Side-chain swaps in a minibinder against bacteriohemerythrin

The starting design is an 86-residue, three-helix minibinder that lies against the helices of bacteriohemerythrin from Desulfocapsaceae. No assay stands behind this account: the structures and all effects on binding are a model's predictions.

Target: MTELIWKQSYNTGIHEIDIQHRQLLDYVNQLDTARKLNSRTKVKNVIEGMADYTLSHFAFEEALMEQANYPFTGPHRHIHKTLIARVVTFSERFKAGEDIADEFHALLRRWLINHIQRDDAAYVKPVRAHLRAIEQEKASSMEKKDPSSWLSRVAKKFFGG

Starting design: SEEEKERLRRLMRELIRKSRQLRRALRRLLRTGSEGDQEEFDRAYDEAAEIIKEFLRAFREAYPDASEEEQLEAIELIQLVFQFVQ

The binder's first helix rests leucines on target Leu55 and Val88 and pairs arginines with target Asp52. Its second runs past target Ile84, Lys81, Arg77 and Ala63, and its third covers target Phe60 and Leu131. Further contacts reach the target's C-terminal stretch, from Trp150 to Phe159. Every swap is made in the binder, on the best design so far, called the template.

The first trial combines Leu8 to Ile with Ala49 to Glu, and the variant is predicted to perform worse than the template. In helix 1, position 8 moves from target Trp150 to Phe159. In helix 2, Glu49 adds a salt bridge to target Arg77, which alanine simply packed against. The pose shifts, and the new charge pair yields no net benefit, though neither swap can be blamed alone.

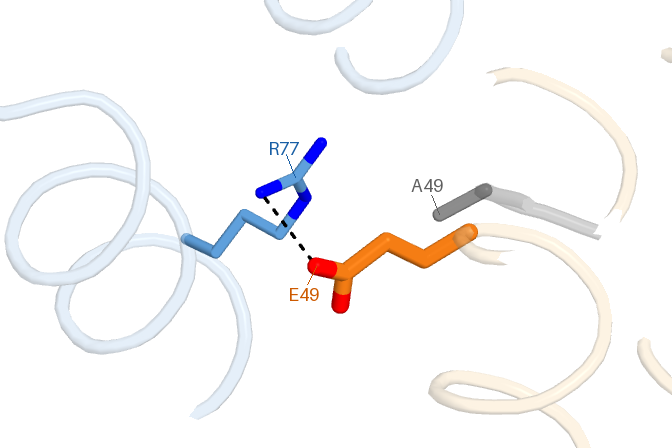
Ala49 to Glu beside target Arg77, with the old side chain gray, the new one orange and target residues blue. Here and below, any dashes link polar atoms that lie close in one sampled model; the description keeps to bonds found in a majority of the models.

Introduced together, Pro64 to Arg and Phe82 to His impair predicted binding. Loop position 64 has no steady target contact either way. In helix 3, His82 lies on target Ser56 and Ala59 as phenylalanine did. A more polar ring may suit that spot less, or the loop may miss its rigid proline; the contacts do not decide.

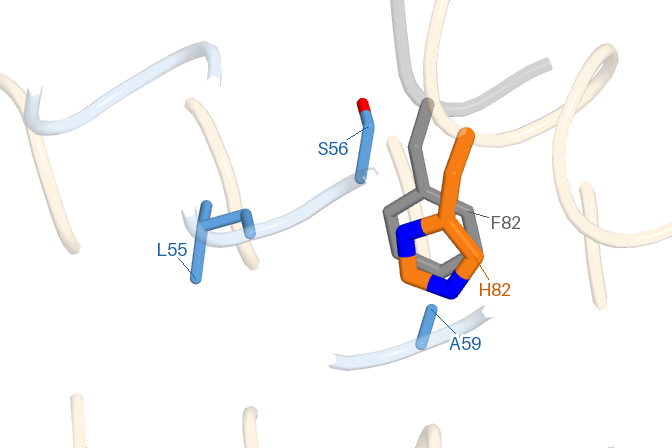
Phe82 to His with target Leu55, Ser56 and Ala59.

With Glu76 to Ala and Leu80 to Gln, both in helix 3, the modelled variant performs on par with the template. Alanine removes a negative charge near target Glu16 but gives up most of the packing on target Phe60, so gain and loss may cancel. Gln80 settles against target Phe159, which leucine only grazed. The template stays.

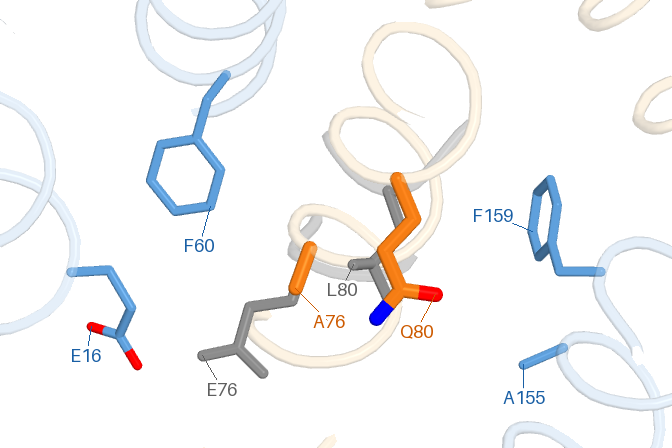
Glu76 to Ala and Leu80 to Gln with target Glu16, Phe60, Ala155 and Phe159.

Asp42 to Gln with Tyr63 to Leu is predicted to weaken binding. In helix 2, Gln42 hydrogen-bonds to target Lys81 but lacks the charge that complemented it. In the following loop, Tyr63 lay on target Trp150, whereas Leu63 meets Phe158. Losing either the acid or the aromatic ring could account for the decline.

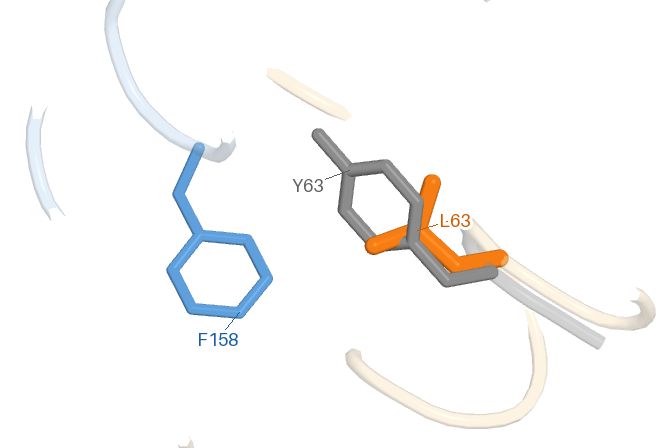
Tyr63 to Leu near target Phe158, with the old binder laid onto the new pose.

The variant carrying Leu26 to Trp and Leu30 to Arg, both in helix 1, is computed to perform far worse than the template. Trp26 keeps target Ala51 and Leu55, spreads onto Ile84, Val87 and Val88, and hydrogen-bonds to Asp52. Arg30 forms a salt bridge with target Asp52, giving up leucine's packing on Val88 and the backbone hydrogen bonds to Ser91 and Lys95. The pose shifts and binder Leu22 leaves target Leu55, suggesting that the larger pair disrupts an existing fit.

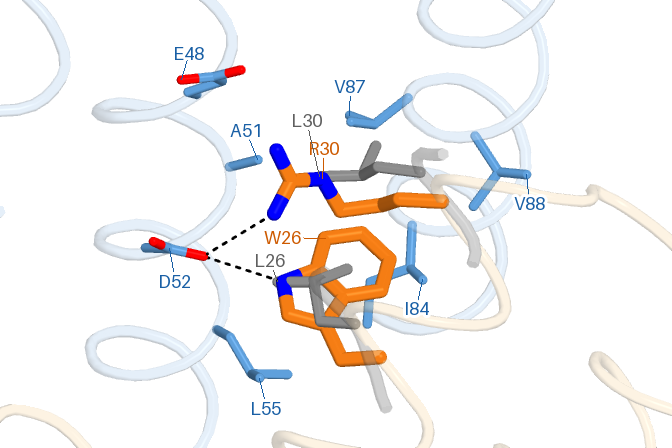
Leu26 to Trp and Leu30 to Arg with target Ala51, Asp52, Leu55, Ile84, Val87 and Val88.

On its own, Phe41 to Trp sharply impairs predicted binding. Both rings pack from helix 2 onto target Leu55 and Ile84, so their partners do not explain the loss. The larger indole may fit poorly between these aliphatic side chains and the binder's own helices.

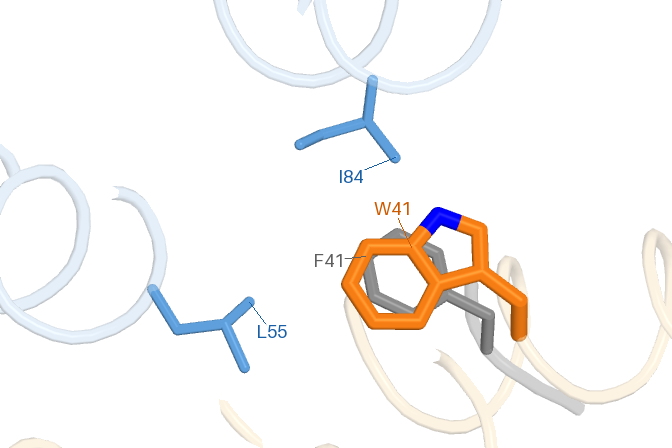
Phe41 to Trp against target Leu55 and Ile84.

The Glu70 to Asp variant is predicted to match the template. Near the start of helix 3, glutamate packed on target Pro147, while aspartate forms a salt bridge with Lys157 and touches Phe158. Other contacts with this C-terminal stretch rearrange too, hinting that it has no single preferred fit. Glu70 is retained.

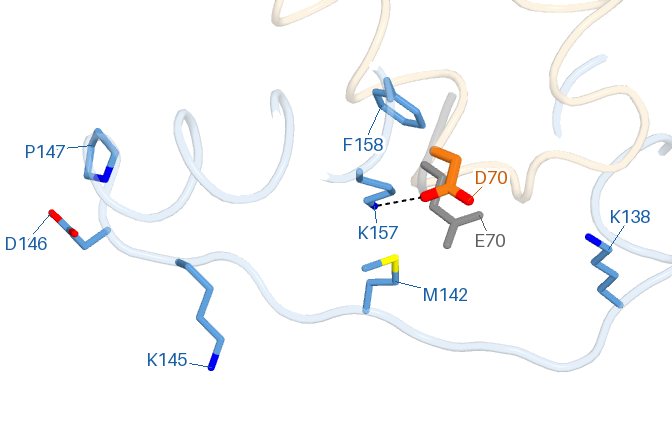
Glu70 to Asp with target Pro147, Lys157 and Phe158.

Leu56 to Thr with Val81 to Leu lowers the expected binding. In helix 2, position 56 trades target Ala63 for Gln67. In helix 3, position 81 loses its faint touch on target Phe159, and the pose shifts. A polar threonine may be unwelcome here, but the effect could equally come from the bulkier Leu81.

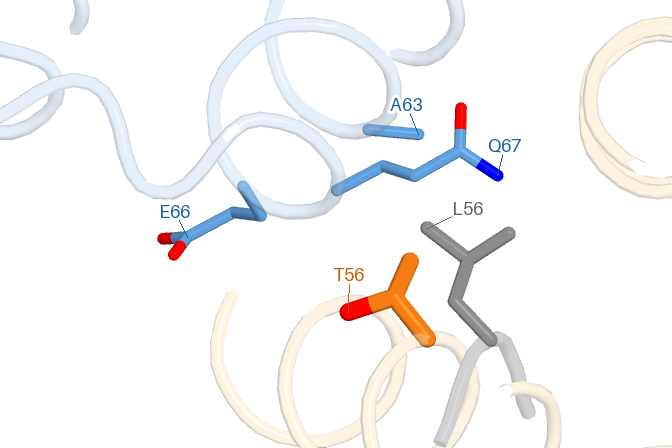
Leu56 to Thr with target Ala63, Glu66 and Gln67.

Combining Ile16 to Leu with Phe41 to Trp gives a variant predicted to perform far worse than the template. In helix 1, position 16 loses target Phe158, while Trp41 again sits on target Leu55 and Ile84, now in a shifted pose. Tryptophan alone caused a large drop, so this says little about Leu16 except that it offers no rescue.

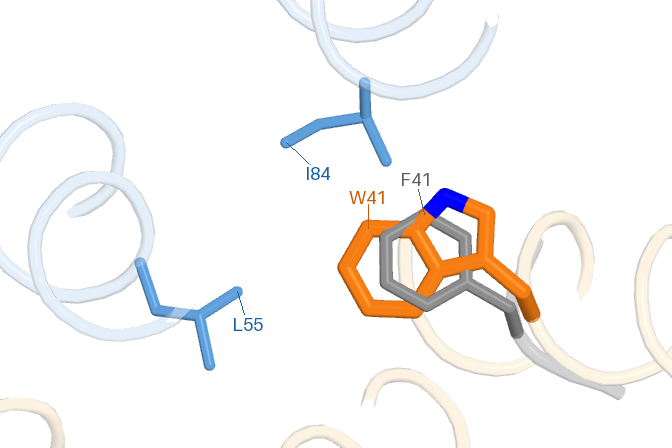
Phe41 to Trp with target Leu55 and Ile84, in the variant that also carries Leu16.

Leu56 to Arg greatly weakens modelled binding. Arginine leaves target Ala63 for Glu66 and Gln67 without forming a salt bridge, and nearby binder Ile52 loses its packing on target Ala59 and Ala63. The long, charged side chain probably disturbs the close approach of helix 2 to these small residues.

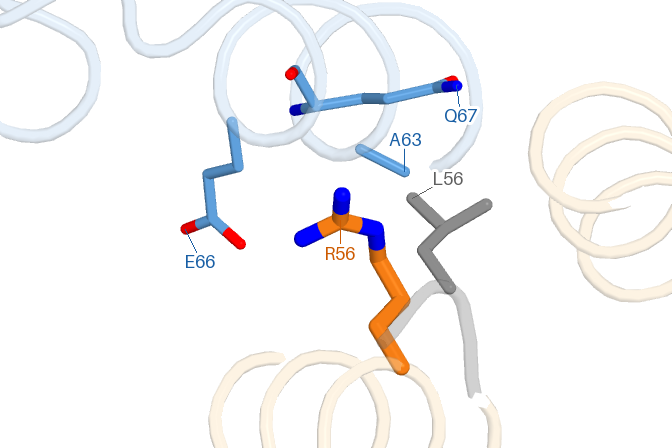
Leu56 to Arg beside target Ala63, Glu66 and Gln67.

With Gln38 to Arg and Leu72 to Phe, the variant is predicted to perform better than the template. Gln38, in helix 2, had no steady contact, whereas arginine hydrogen-bonds to target Thr89 and forms a salt bridge with Glu92. In helix 3, Leu72 reached only target Leu131, but phenylalanine also covers Phe60, Leu64 and Ile134, apparently filling a hydrophobic hollow. Binder Asp42 gains a salt bridge to target Lys81 as well. Either swap may contribute, and both enter the template.

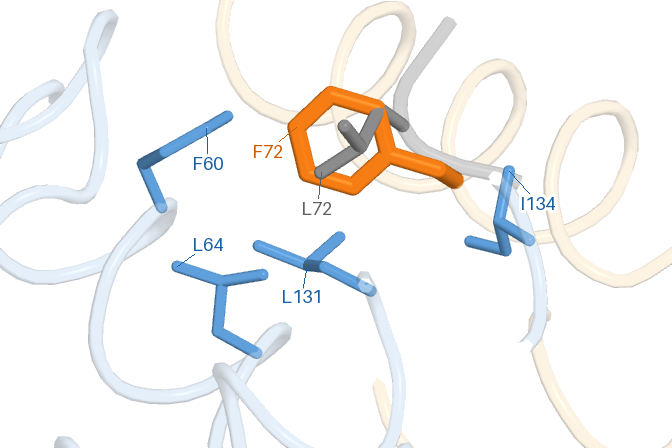
Leu72 to Phe among target Phe60, Leu64, Leu131 and Ile134.

Leu80 to Gln with Phe84 to Ala has essentially no effect on predicted binding. Neither of these helix 3 residues holds a steady target contact in the template; afterwards Gln80 just brushes target Ala155 and Phe159, and Ala84 stays clear. There seems to be little to lose here, and neither swap is kept.

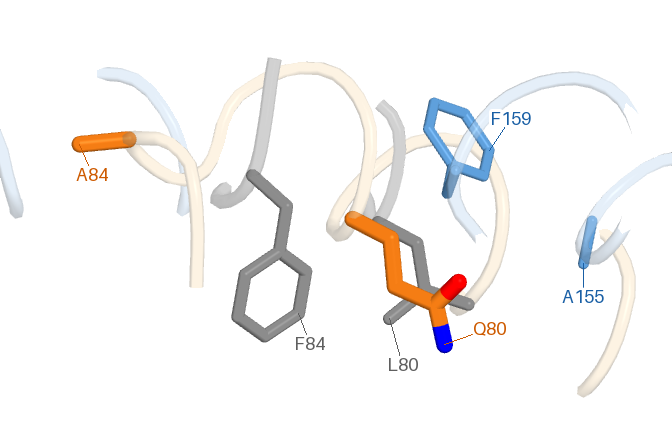
Leu80 to Gln and Phe84 to Ala near target Ala155 and Phe159.

The variant with Leu56 to Val and Glu76 to Leu outperforms the template in the prediction. Val56 moves from target Ala63 to Gln67, as threonine did, so that move alone cannot decide the outcome. Glu76 hardly reached target Phe60, while leucine packs on Phe60, Trp150 and Glu16. Unlike the earlier alanine, it both removes the charge and supplies nonpolar bulk. That is a plausible source of the gain, although the swaps are not separated. Both are carried forward.

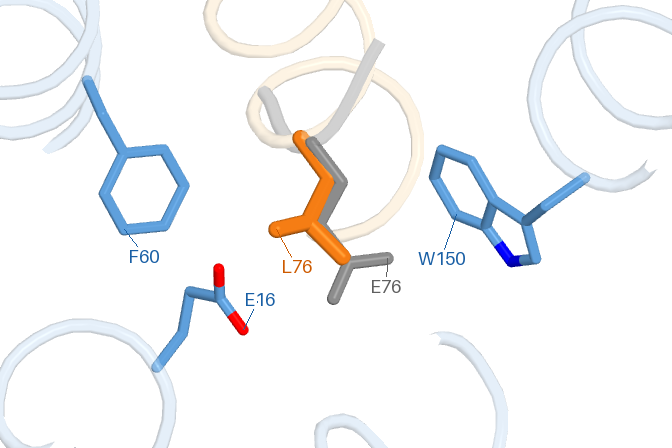
Glu76 to Leu with target Glu16, Phe60 and Trp150.

Ala49 to Gln impairs predicted binding. Glutamine stays on target Arg77 and adds a hydrogen bond and packing with Glu62, but binder Tyr45 loses its own packing on that glutamate. Together with the earlier Glu49 variant, this suggests that longer side chains crowd the spot even when they find polar partners.

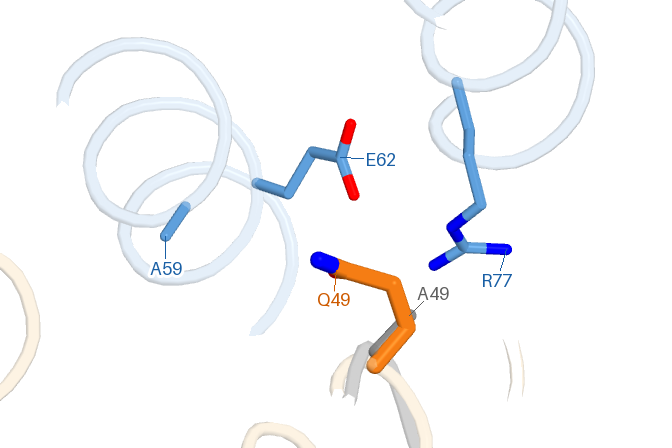
Ala49 to Gln with target Ala59, Glu62 and Arg77.

The Phe72 to Met variant is modelled as performing about as well as the template. Methionine keeps target Phe60, Leu64 and Leu131 and exchanges Ile134 for Glu16. The hollow seems to need hydrophobic reach more than an aromatic ring. Phe72 remains.

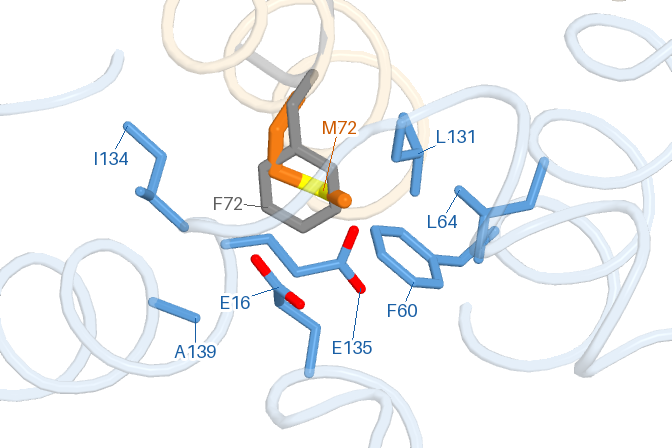
Phe72 to Met with target Glu16, Phe60, Leu64, Leu131 and Ile134.

Gln79 to Phe improves predicted binding. From helix 3, glutamine packed on target Ser56 and Phe60; the ring keeps both and extends to Gln20 and Tyr53. Binder Gln83 also comes to rest on target Tyr53, and the backbone of binder Phe82 hydrogen-bonds to target Ser56. A broad, nonpolar face likely complements this partly aromatic surface, and the swap joins the template.

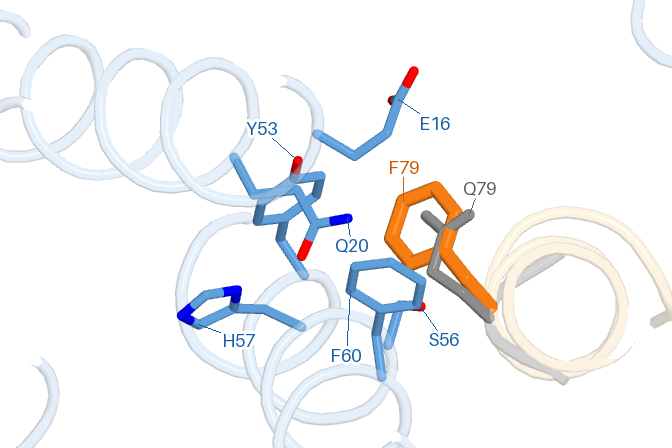
Gln79 to Phe with target Gln20, Tyr53, Ser56 and Phe60.

That template is the best design overall, carrying Arg38, Val56, Phe72, Leu76 and Phe79. It is predicted to bind far better than the start, with a confidently modelled interface, although Arg38 no longer shows a steady target contact.

Final design: SEEEKERLRRLMRELIRKSRQLRRALRRLLRTGSEGDREEFDRAYDEAAEIIKEFVRAFREAYPDASEEEQFEAILLIFLVFQFVQ

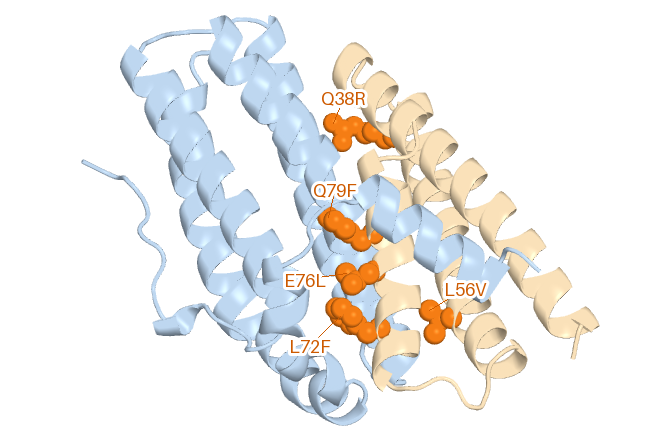
The final complex, with the target pale blue, the binder pale orange and side chains that differ from the start as orange spheres.

The predictions favor a binder that covers target Phe60 and its surroundings with hydrophobic side chains from helix 3: phenylalanine or methionine at 72, isoleucine at 75, leucine at 76 and phenylalanine at 79. Of the retained swaps, only the last is shown to help in isolation. Over target Leu55, Ile84 and Val88, they favor keeping the binder's Leu26, Leu30 and Phe41. Helix 2 appears to need a small residue at 49 and a compact nonpolar one at 56. The final model also pairs binder Arg23 and Arg27 with target Asp52, and binder Asp42 and Asp46 with target Lys81, while binder positions 70, 80 and 84 look tolerant. The clearest things to avoid are tryptophan at 41, arginine at 56, the Trp26 and Arg30 combination, and long polar side chains at 49, where an added salt bridge or hydrogen bond brings no predicted gain.